# Nanobody edits against a DUF2384 domain-containing protein

A tyrosine on a short N-terminal helix stands out in the binding site of this target, a DUF2384 domain-containing protein from Gammaproteobacteria. The binder was a 122-residue nanobody, numbered sequentially rather than by an antibody scheme. All structures and effects on binding were computed, and none was measured.

Target: MNNTNIISDYMNDTEFTPKKTEGALNVALNILDKWSLSDDEKHKILGLTQSSTAINVSDIASSASTELQFRLSIIIGLKGDLRAATSSNELMSNWLKRPLSNGETPLEVLSSDDYDKMLSLRARAKSLAW

Starting nanobody: QVQLVESGGGLVQAGGSLRLSCAASGLTSSSVLLGWFRQAPGKEREFVAAIVWGGRTNYADSVKGRFTISRDNSKNTQYLQMNSLKPEDTAVYYCAALLRSGRNPFEFYDYWGQGTQVTVSS

This is the structural model for those sequences.
Amino acid sequence: MNNTNIISDYMNDTEFTPKKTEGALNVALNILDKWSLSDDEKHKILGLTQSSTAINVSDIASSASTELQFRLSIIIGLKGDLRAATSSNELMSNWLKRPLSNGETPLEVLSSDDYDKMLSLRARAKSLAW
Amino acid sequence: QVQLVESGGGLVQAGGSLRLSCAASGLTSSSVLLGWFRQAPGKEREFVAAIVWGGRTNYADSVKGRFTISRDNSKNTQYLQMNSLKPEDTAVYYCAALLRSGRNPFEFYDYWGQGTQVTVSS
């Protein structure tokens, strides 16, 4: 499957504004904080190139790529999927670090460039609650 | 209005095959995932298979190698091919969809079909 085509097809019918993206980024950062992720982990999951510097939400949102918007959609959606199974942020954080059957962790998938695998994480999270 | 309609269930002898279909109508946004779940009498609903937007598939261990999920994007239809059926596959099979809102890319909704009975006789 072509990774770039997946993002553009998935996001093509979406109405975006910088304001909505800024709101989503703030929500996603709060989610990642509650999952006890480090700044480096947050940067990787968001696909940001800067290491160790503070995230400027307004600047990032004003020039957000389709890839960032897709990653925000995954983070926010995955939180909702996991929330259906548990209210515990600790249990969610533990799930992110527990290897899947192929040896990868959900955290490693989220930090990768395999966007179709990120969607598959949502299927796995839904299977916990359904 | 999103509607999911299953078809293809029925009675089959052990070792046989069935193909379930799930036709979706009223879709106005991209699906995140489409899937099949089943519920046997006296048991909880369990995951069977899912296919995500990009085509990657996920299966419960109990059906790996026997069941295949696929989709036809041109018909808004997904399929579950069930081969080498066993009596323990007897259940009501539900089609499910997780859709992304077209208005807000960060909102999602679950939809369920009404189910189709699959009975595997020994």
């Amino acid at each position: 499957m072509n990774n770039t085509n997946i993002i553009s097809d998935y996001m093509n019918d979406t109405e975006f504004t910088p304001k909505k993206t800024e709101g989503a980024l703030n929500v996603a950062l709060n989610i990642l904080d509650k999952w006890s992720l480090s700044d480096d982990e947050k940067h990787k999951i968001l696909g940001l190139t800067q290491s160790s510097t503070a995230i400027n939400v307004s600047d990032i949102a004003s020039s957000a790529s389709t890839e960032l918007q897709f990653r925000l959609s995954i983070i926010i959606g995955l939180k909702g999927d996991l929330r259906a199974a548990t209210s515990s942020n600790e249990l969610m954080s533990n799930w992110l670090k527990r290897p899947l059957s192929n040896g990868e962790t959900p955290l490693e998938v989220l930090s990768s460039d395999d966007y179709d695998k990120m969607l598959s994480l949502r299927a796995r999270a839904k299977s916990l609650a359904w | 209005q999103v509607q999911l309609v299953e078809s293809g269930g029925g009675l089959v002898q052990a070792g046989g095959s069935l193909r379930l279909s799930c036709a979706a109508s009223g879709l106005t946004s991209s699906s995140v995932l489409l899937g099949w779940f089943r519920q046997a009498p006296g048991k909880e609903r369990e995951f069977v298979a899912a296919i995500v937007w990009g085509g990657r598939t996920n299966y419960a261990d109990s059906v790996k190698g026997r069941f295949t999920i696929s989709r036809d994007n041109s018909k808004n239809t997904q399929y579950l091919q069930m081969n080498s059926l066993k009596p323990e596959d007897t259940a009501v099979y539900y089609c499910a969809a997780l859709l992304r809102s077209g208005r807000n890319p960060f909102e999602f909704y679950d939809y369920w079909g009404q189910g189709t009975q699959v009975t595997v006789s020994s």

Each mutant was made from the running best and compared with it. Edited residues belong to the binder, and their contact partners to the target.

## Val52Thr and Trp53Asn

In CDR2, Val52 lay against target Leu119, and Trp53 against Asp9 and Tyr10. Predicted binding was weaker with Val52Thr and Trp53Asn. Thr52 only grazed Asp9, and Asn53 had no lasting partner. The polar pair probably left nonpolar surface uncovered.

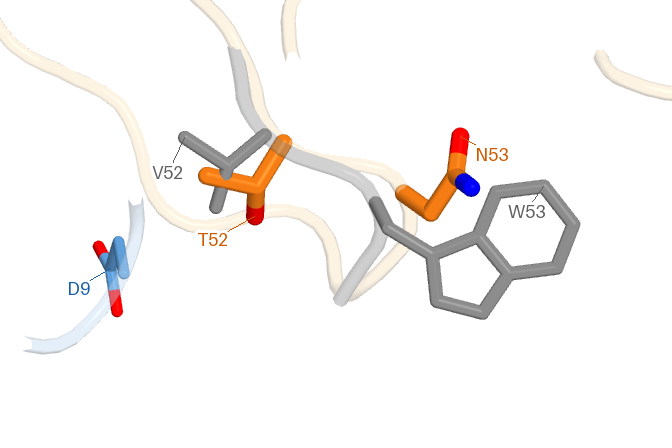
Trp53Asn and Val52Thr near Asp9, with the old binder laid onto the new pose; old side chains are gray, new ones orange and target residues blue. In every panel, a dashed line is a polar contact in that particular model; the description keeps to bonds found in a majority of the models.

## Val32Phe and Gly54Glu

Val32 in CDR1 touched target Tyr10 and Arg122, while the backbone of Gly54 in CDR2 hydrogen-bonded to Asp116. Val32Phe with Gly54Glu was predicted to be severely damaging. No reliable pose emerged. Phenylalanine may have been too bulky, or glutamate may have repelled Asp116.

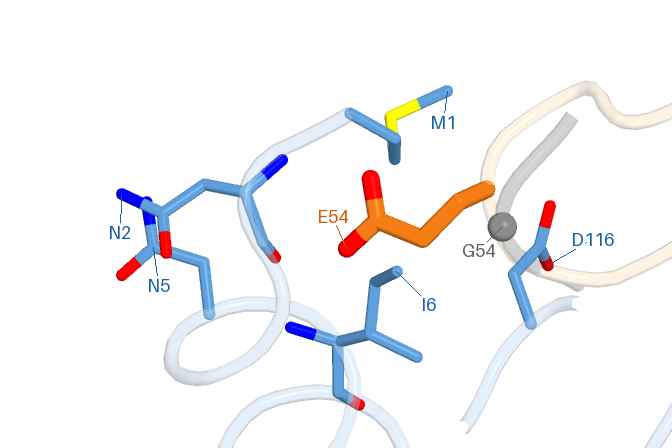
Gly54Glu, laid onto the earlier pose, near target Met1, Ile6 and Asp116.

## Arg56Trp and Asn58His

Arg56 in CDR2 formed salt bridges with target Asp114 and Asp116, and Asn58 hydrogen-bonded to Ser120. With Arg56Trp and Asn58His, predicted affinity fell steeply. The binder could not be placed with confidence, perhaps because the rings fitted poorly on this polar patch.

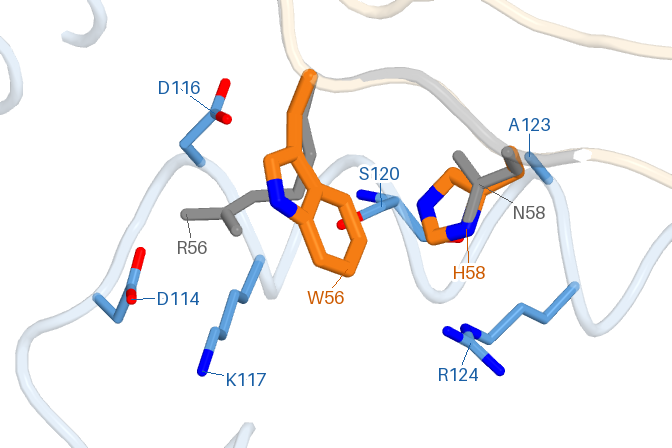
Arg56Trp and Asn58His with target Asp114, Asp116, Lys117 and Ser120.

## Pro105Gln and Phe106Val

In CDR3, Pro105 rested on target Thr14 and Phe16, and Phe106 sat among Phe16, Ala24, Leu72, Ser73 and Ile76. Pro105Gln with Phe106Val came out far behind in the prediction. The pose was uncertain. Losing proline may have loosened the loop, and valine may have underfilled the largely hydrophobic pocket.

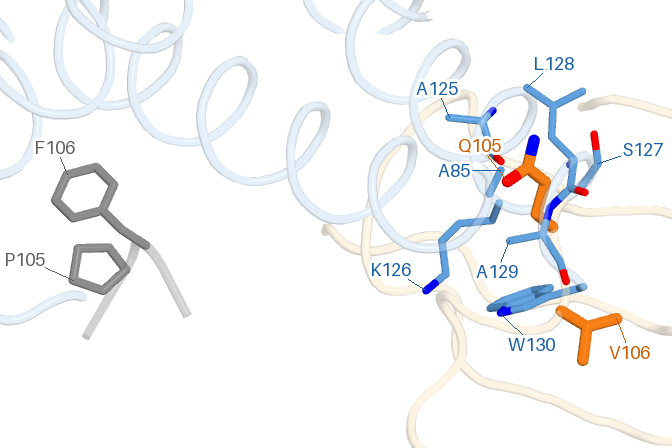
Phe106Val and Pro105Gln, laid onto the earlier pose, with target Ala85 and Ala125 through Trp130.

## Asp110Thr

Asp110 in CDR3 made a salt bridge with target Lys126. Asp110Thr was computed to be highly unfavorable. It gave no dependable pose. As this edit came alone, it suggested that the charge pair helped anchor the loop.

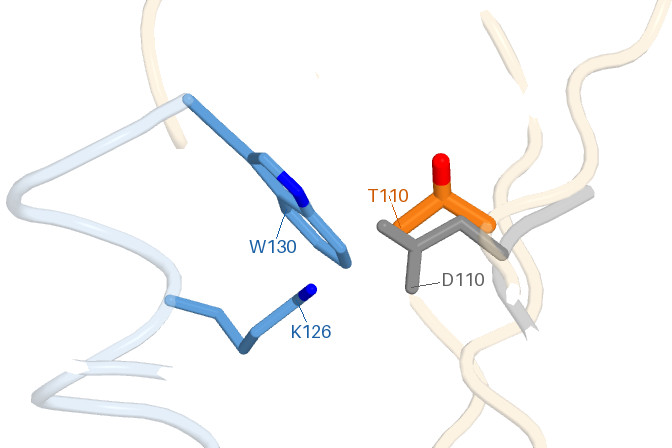
Asp110Thr, laid onto the earlier pose, beside target Lys126 and Trp130.

## Val52Tyr and Phe106Leu

Val52 touched target Leu119, and Phe106 occupied the pocket between Phe16 and Ile76. Predicted binding was much weaker after Val52Tyr and Phe106Leu. No convincing complex was modelled. Tyrosine may have crowded CDR2, or leucine may have been a poor substitute for a flat ring.

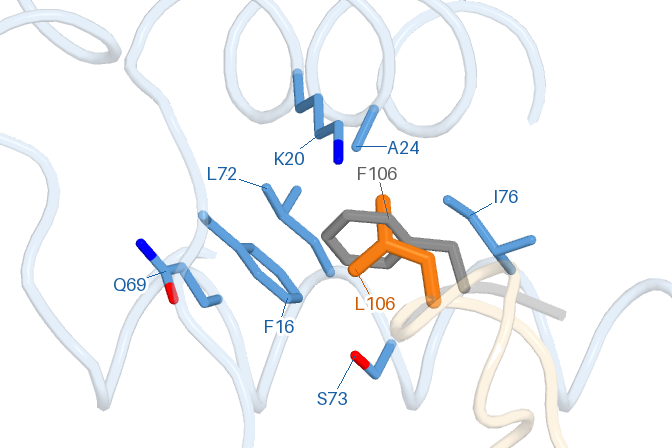
Phe106Leu among target Phe16, Ala24, Leu72, Ser73 and Ile76.

## Gly54Ser

Gly54 reached target Asp116 through a backbone hydrogen bond. Gly54Ser was predicted to be strongly advantageous and became the running best. Ser54 also hydrogen-bonded to Asp116, and binder Arg103 gained a salt bridge with target Glu15, although CDR3 lost contact with Phe16. A small hydroxyl suits a neighboring carboxylate, and replacing glycine may also have steadied the turn.

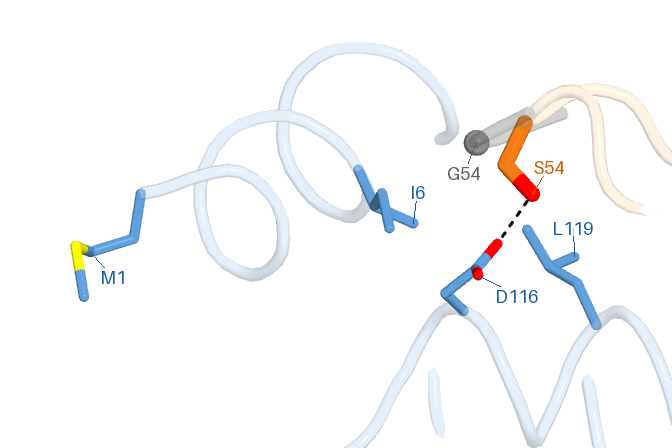
Gly54Ser beside target Met1, Ile6, Asp116 and Leu119.

## Leu33Ile and Glu107Ile

Leu33 in CDR1 contacted target Arg122, Ala123, Lys126 and Trp130, whereas Glu107 in CDR3 had no regular partner. Predicted affinity fell sharply with Leu33Ile and Glu107Ile. The binder shifted, leaving Ile33 against Tyr10 and Ile107 still unengaged. Branching close to the backbone may have spoiled the fit at 33, though an indirect effect from 107 remained possible.

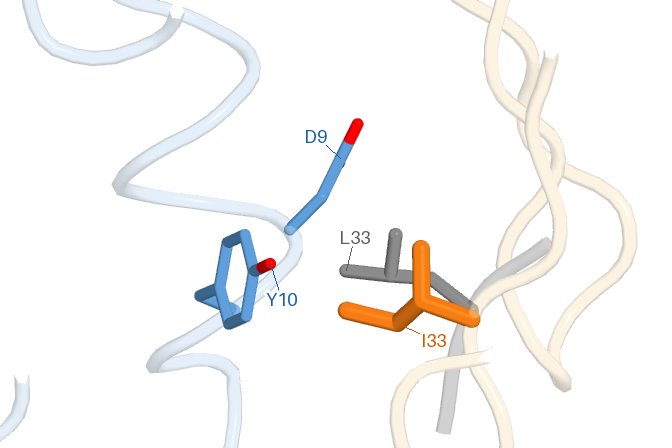
Leu33Ile near target Asp9 and Tyr10, with the old binder laid onto the new pose.

## Ala96Val and Asn104Trp

In CDR3, Ala96 touched target Trp130, and Asn104 just brushed Lys20. Ala96Val with Asn104Trp was computed to be very unfavorable. Val96 stayed on Trp130, while Trp104 spread over Met11, Thr14, Ala24, Gln69 and Leu72. The pose moved, however, and binder Leu33 and Phe47 lost contacts. The added bulk probably gained local packing at the expense of the overall fit.

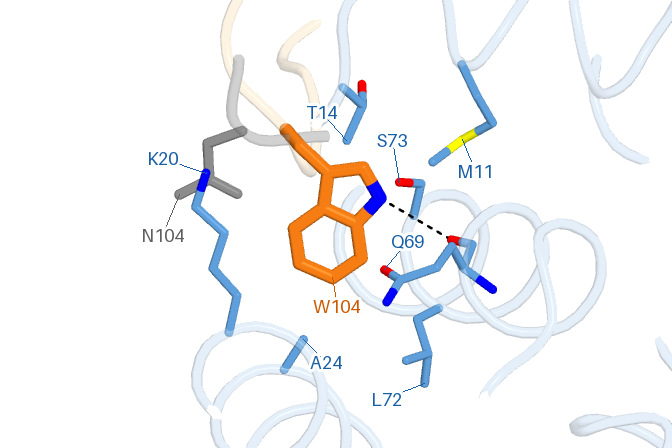
Asn104Trp among target Met11, Thr14, Ala24, Gln69 and Leu72.

## Arg56Thr and Asn58Asp

By now Arg56 paired with target Asp116, and Asn58 only skimmed Ala123, Arg124 and Ser127. Arg56Thr with Asn58Asp came out ahead in the prediction, and both were carried forward. Thr56 hydrogen-bonded to Asp116, and Asp58 lay against Ser120 and formed a salt bridge with Arg124. Compact polar residues seemed to suit this helix better than the earlier rings, though neither edit was tested alone.

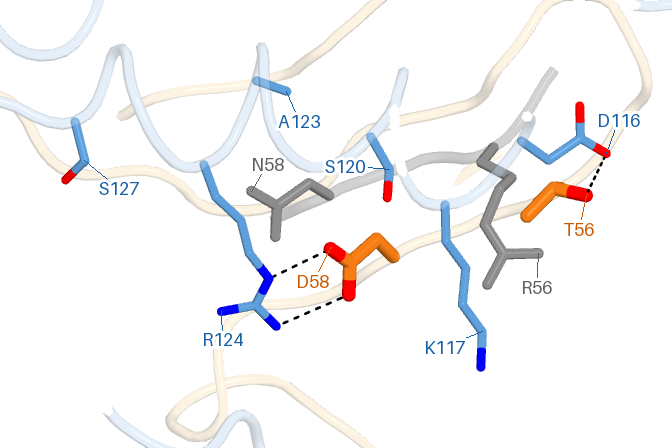
Arg56Thr and Asn58Asp facing target Asp116, Ser120 and Arg124.

## Thr56Asn

Thr56 touched target Asp116 and hydrogen-bonded to it. Thr56Asn was predicted to be tolerated, with essentially no change, and was not kept. Asn56 made the same contacts, suggesting that either small hydrogen-bond donor could serve.

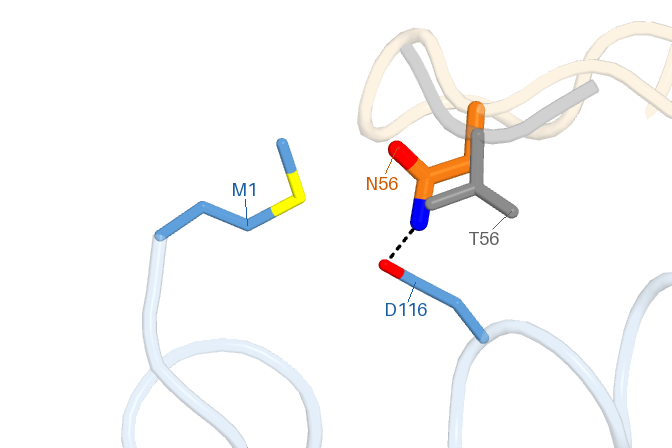
Thr56Asn near target Met1 and Asp116.

## Ser31Lys and Phe108Leu

Ser31 in CDR1 had no consistent partner, and Phe108 in CDR3 lay against target Ser73, Gly77 and Arg122. Predicted binding was stronger with Ser31Lys and Phe108Leu, and this mutant became the running best. Lys31 formed a salt bridge with Asp9. Leu108 settled against Tyr10 and Arg122, its backbone hydrogen-bonding to Lys126. The new charge pair, the repacking or both could have been responsible.

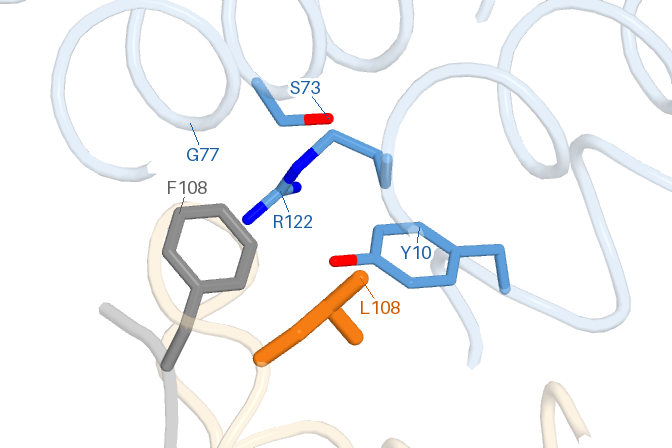
Phe108Leu with target Tyr10, Ser73, Gly77 and Arg122.

## Ser54Gly and Arg100Leu

Ser54 hydrogen-bonded to target Asp116, while Arg100 in CDR3 bonded to the backbone of Tyr10 and Asn12 and lay along Tyr10 and Thr14. Ser54Gly with Arg100Leu was predicted to be heavily damaging. Gly54 had no stable contact, and Leu100, whose side chain cannot donate hydrogen bonds, kept only Tyr10. Undoing the serine gain probably contributed, so the cost of losing arginine was unclear.

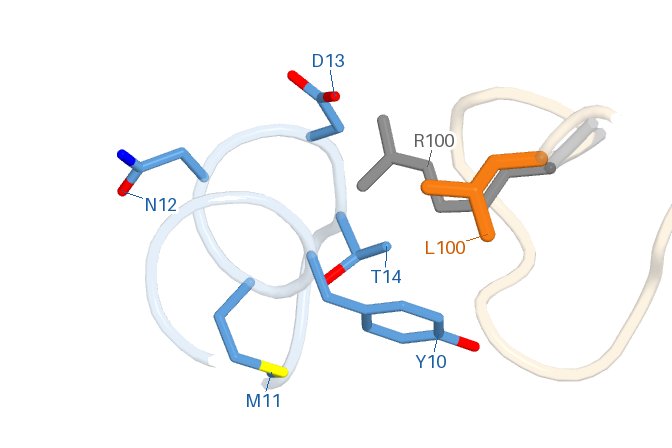
Arg100Leu beside the target stretch from Tyr10 to Thr14.

## Gly55Asp and Phe106Trp

Gly55 in CDR2 had no settled contact, and Phe106 nestled against target Phe16, Ala24, Ser73 and Ile76. Predicted affinity held about level with Gly55Asp and Phe106Trp, so neither was retained. Asp55 found no partner, and Trp106 kept most of the pocket contacts, exchanging Ala24 for Lys20. The pocket apparently had room for a larger ring.

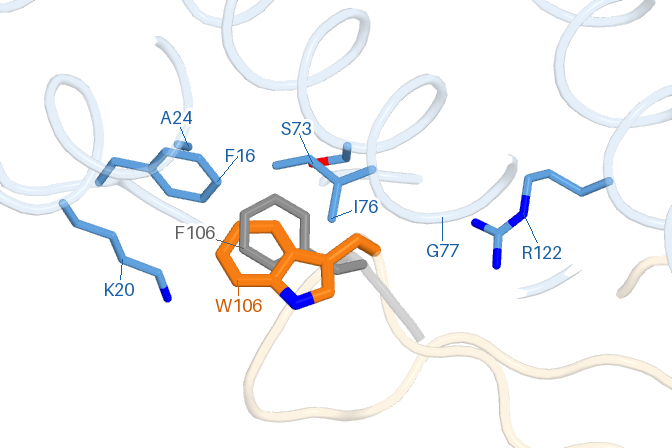
Phe106Trp among target Phe16, Lys20, Ala24, Ser73 and Ile76.

## Tyr59Asn

Tyr59 in CDR2 hydrogen-bonded to target Ser101 and Arg124 through its backbone. Tyr59Asn came out about even in the prediction and was set aside. Both bonds survived, probably because they did not need the tyrosine ring.

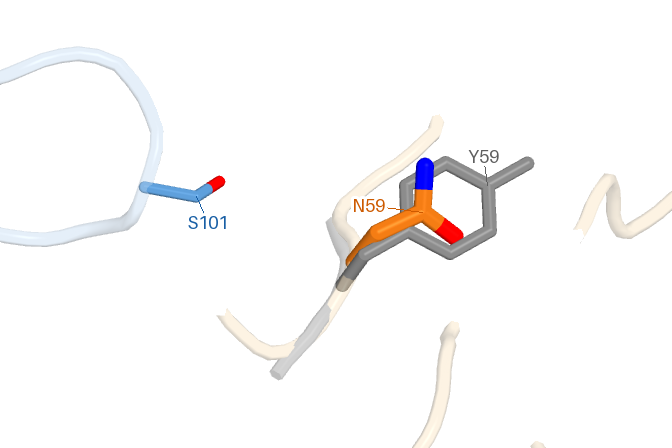
Tyr59Asn beside target Ser101.

## Tyr59Arg and Phe106Trp

The Tyr59 backbone held target Ser101 and Arg124, and Phe106 sat between Phe16 and Ile76. Tyr59Arg with Phe106Trp was computed to be roughly neutral, leaving the running best in place. Arg59 kept the backbone bond to Arg124 but not Ser101, and Trp106 again reached Lys20. This fitted a permissive position 59 and a pocket that accepted either aromatic residue.

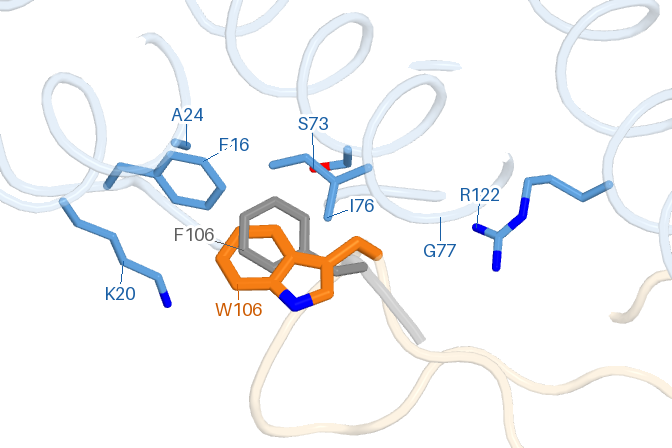
Phe106Trp with target Phe16, Lys20, Ile76 and Arg122.

## Leu33Tyr and Arg103Lys

Leu33 rested on target Leu119 and Ala123, and Arg103 in CDR3 formed a salt bridge with Asp13. With Leu33Tyr and Arg103Lys, predicted binding was far weaker. Tyr33 added a hydrogen bond to Ser120, but Lys103 hardly reached Asp13, and framework Glu44 lost target Leu128 and Ala129. The larger ring may have displaced the binder, or the shorter lysine may have paired less well.

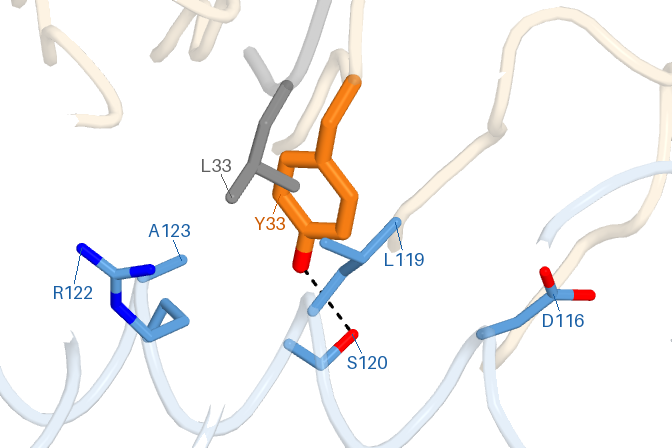
Leu33Tyr against target Leu119, Ser120 and Ala123.

## Leu33Thr and Ser54Gly

Leu33 covered target Leu119 and Ala123, and Ser54 bonded to Asp116. Leu33Thr with Ser54Gly finished well behind in the prediction. Both new residues made only glancing contact. Threonine probably covered too little of the hydrophobic patch, but the loss of serine could have explained the drop by itself.

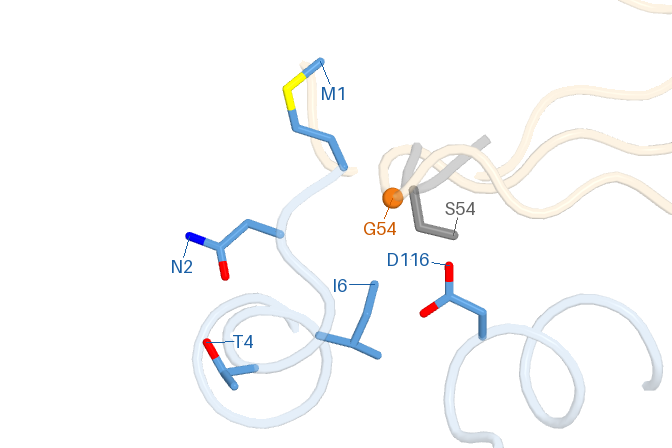
Ser54Gly near target Met1, Ile6 and Asp116.

## The final design

The best design carried Ser31Lys, Gly54Ser, Arg56Thr, Asn58Asp and Phe108Leu. Its predicted binding was much stronger than that of the start, and its interface was modelled with confidence.

Final nanobody: QVQLVESGGGLVQAGGSLRLSCAASGLTSSKVLLGWFRQAPGKEREFVAAIVWSGTTDYADSVKGRFTISRDNSKNTQYLQMNSLKPEDTAVYYCAALLRSGRNPFELYDYWGQGTQVTVSS

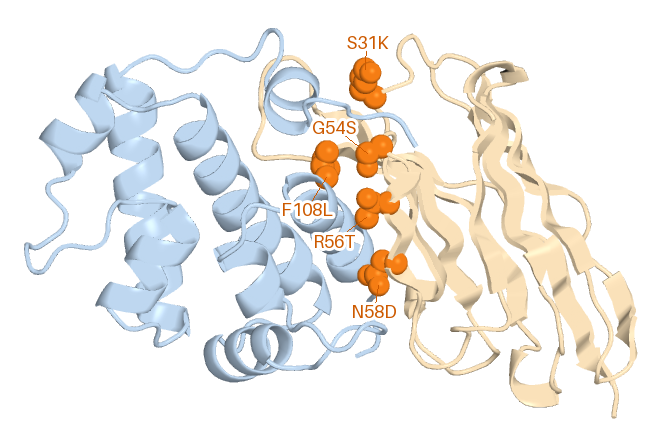
The whole final complex, with the target pale blue, the binder pale orange and side chains that differ from the start as orange spheres.

## What this target wants from a binder

The clearest preferences in the predictions came from single edits: serine over glycine at binder position 54, beside target Asp116, and aspartate over threonine at 110, opposite Lys126. Threonine and asparagine served equally at 56.

Paired edits gave less certain support to Asp58 facing target Arg124, Lys31 facing Asp9, and Leu108 against Tyr10 and Arg122. They also favored keeping an aromatic residue at 106 in the pocket by target Phe16 and Ile76, with Pro105 beside it. The same held for binder Leu33, Val52 and Trp53 around target Leu119, and for Arg100 and Arg103 along the target's N-terminal stretch. Binder framework residues Phe37, Glu44, Arg45 and Phe47 held the target's C-terminal end but were never varied, while positions 55 and 59 appeared permissive.

The predictions argued, mostly through paired edits, against smaller aliphatic residues at 106, replacing Leu33, and a negative charge at 54. Large rings at 32, 52, 56 or 104 also appeared only in mutants that fell far behind, even when the ring made new contacts.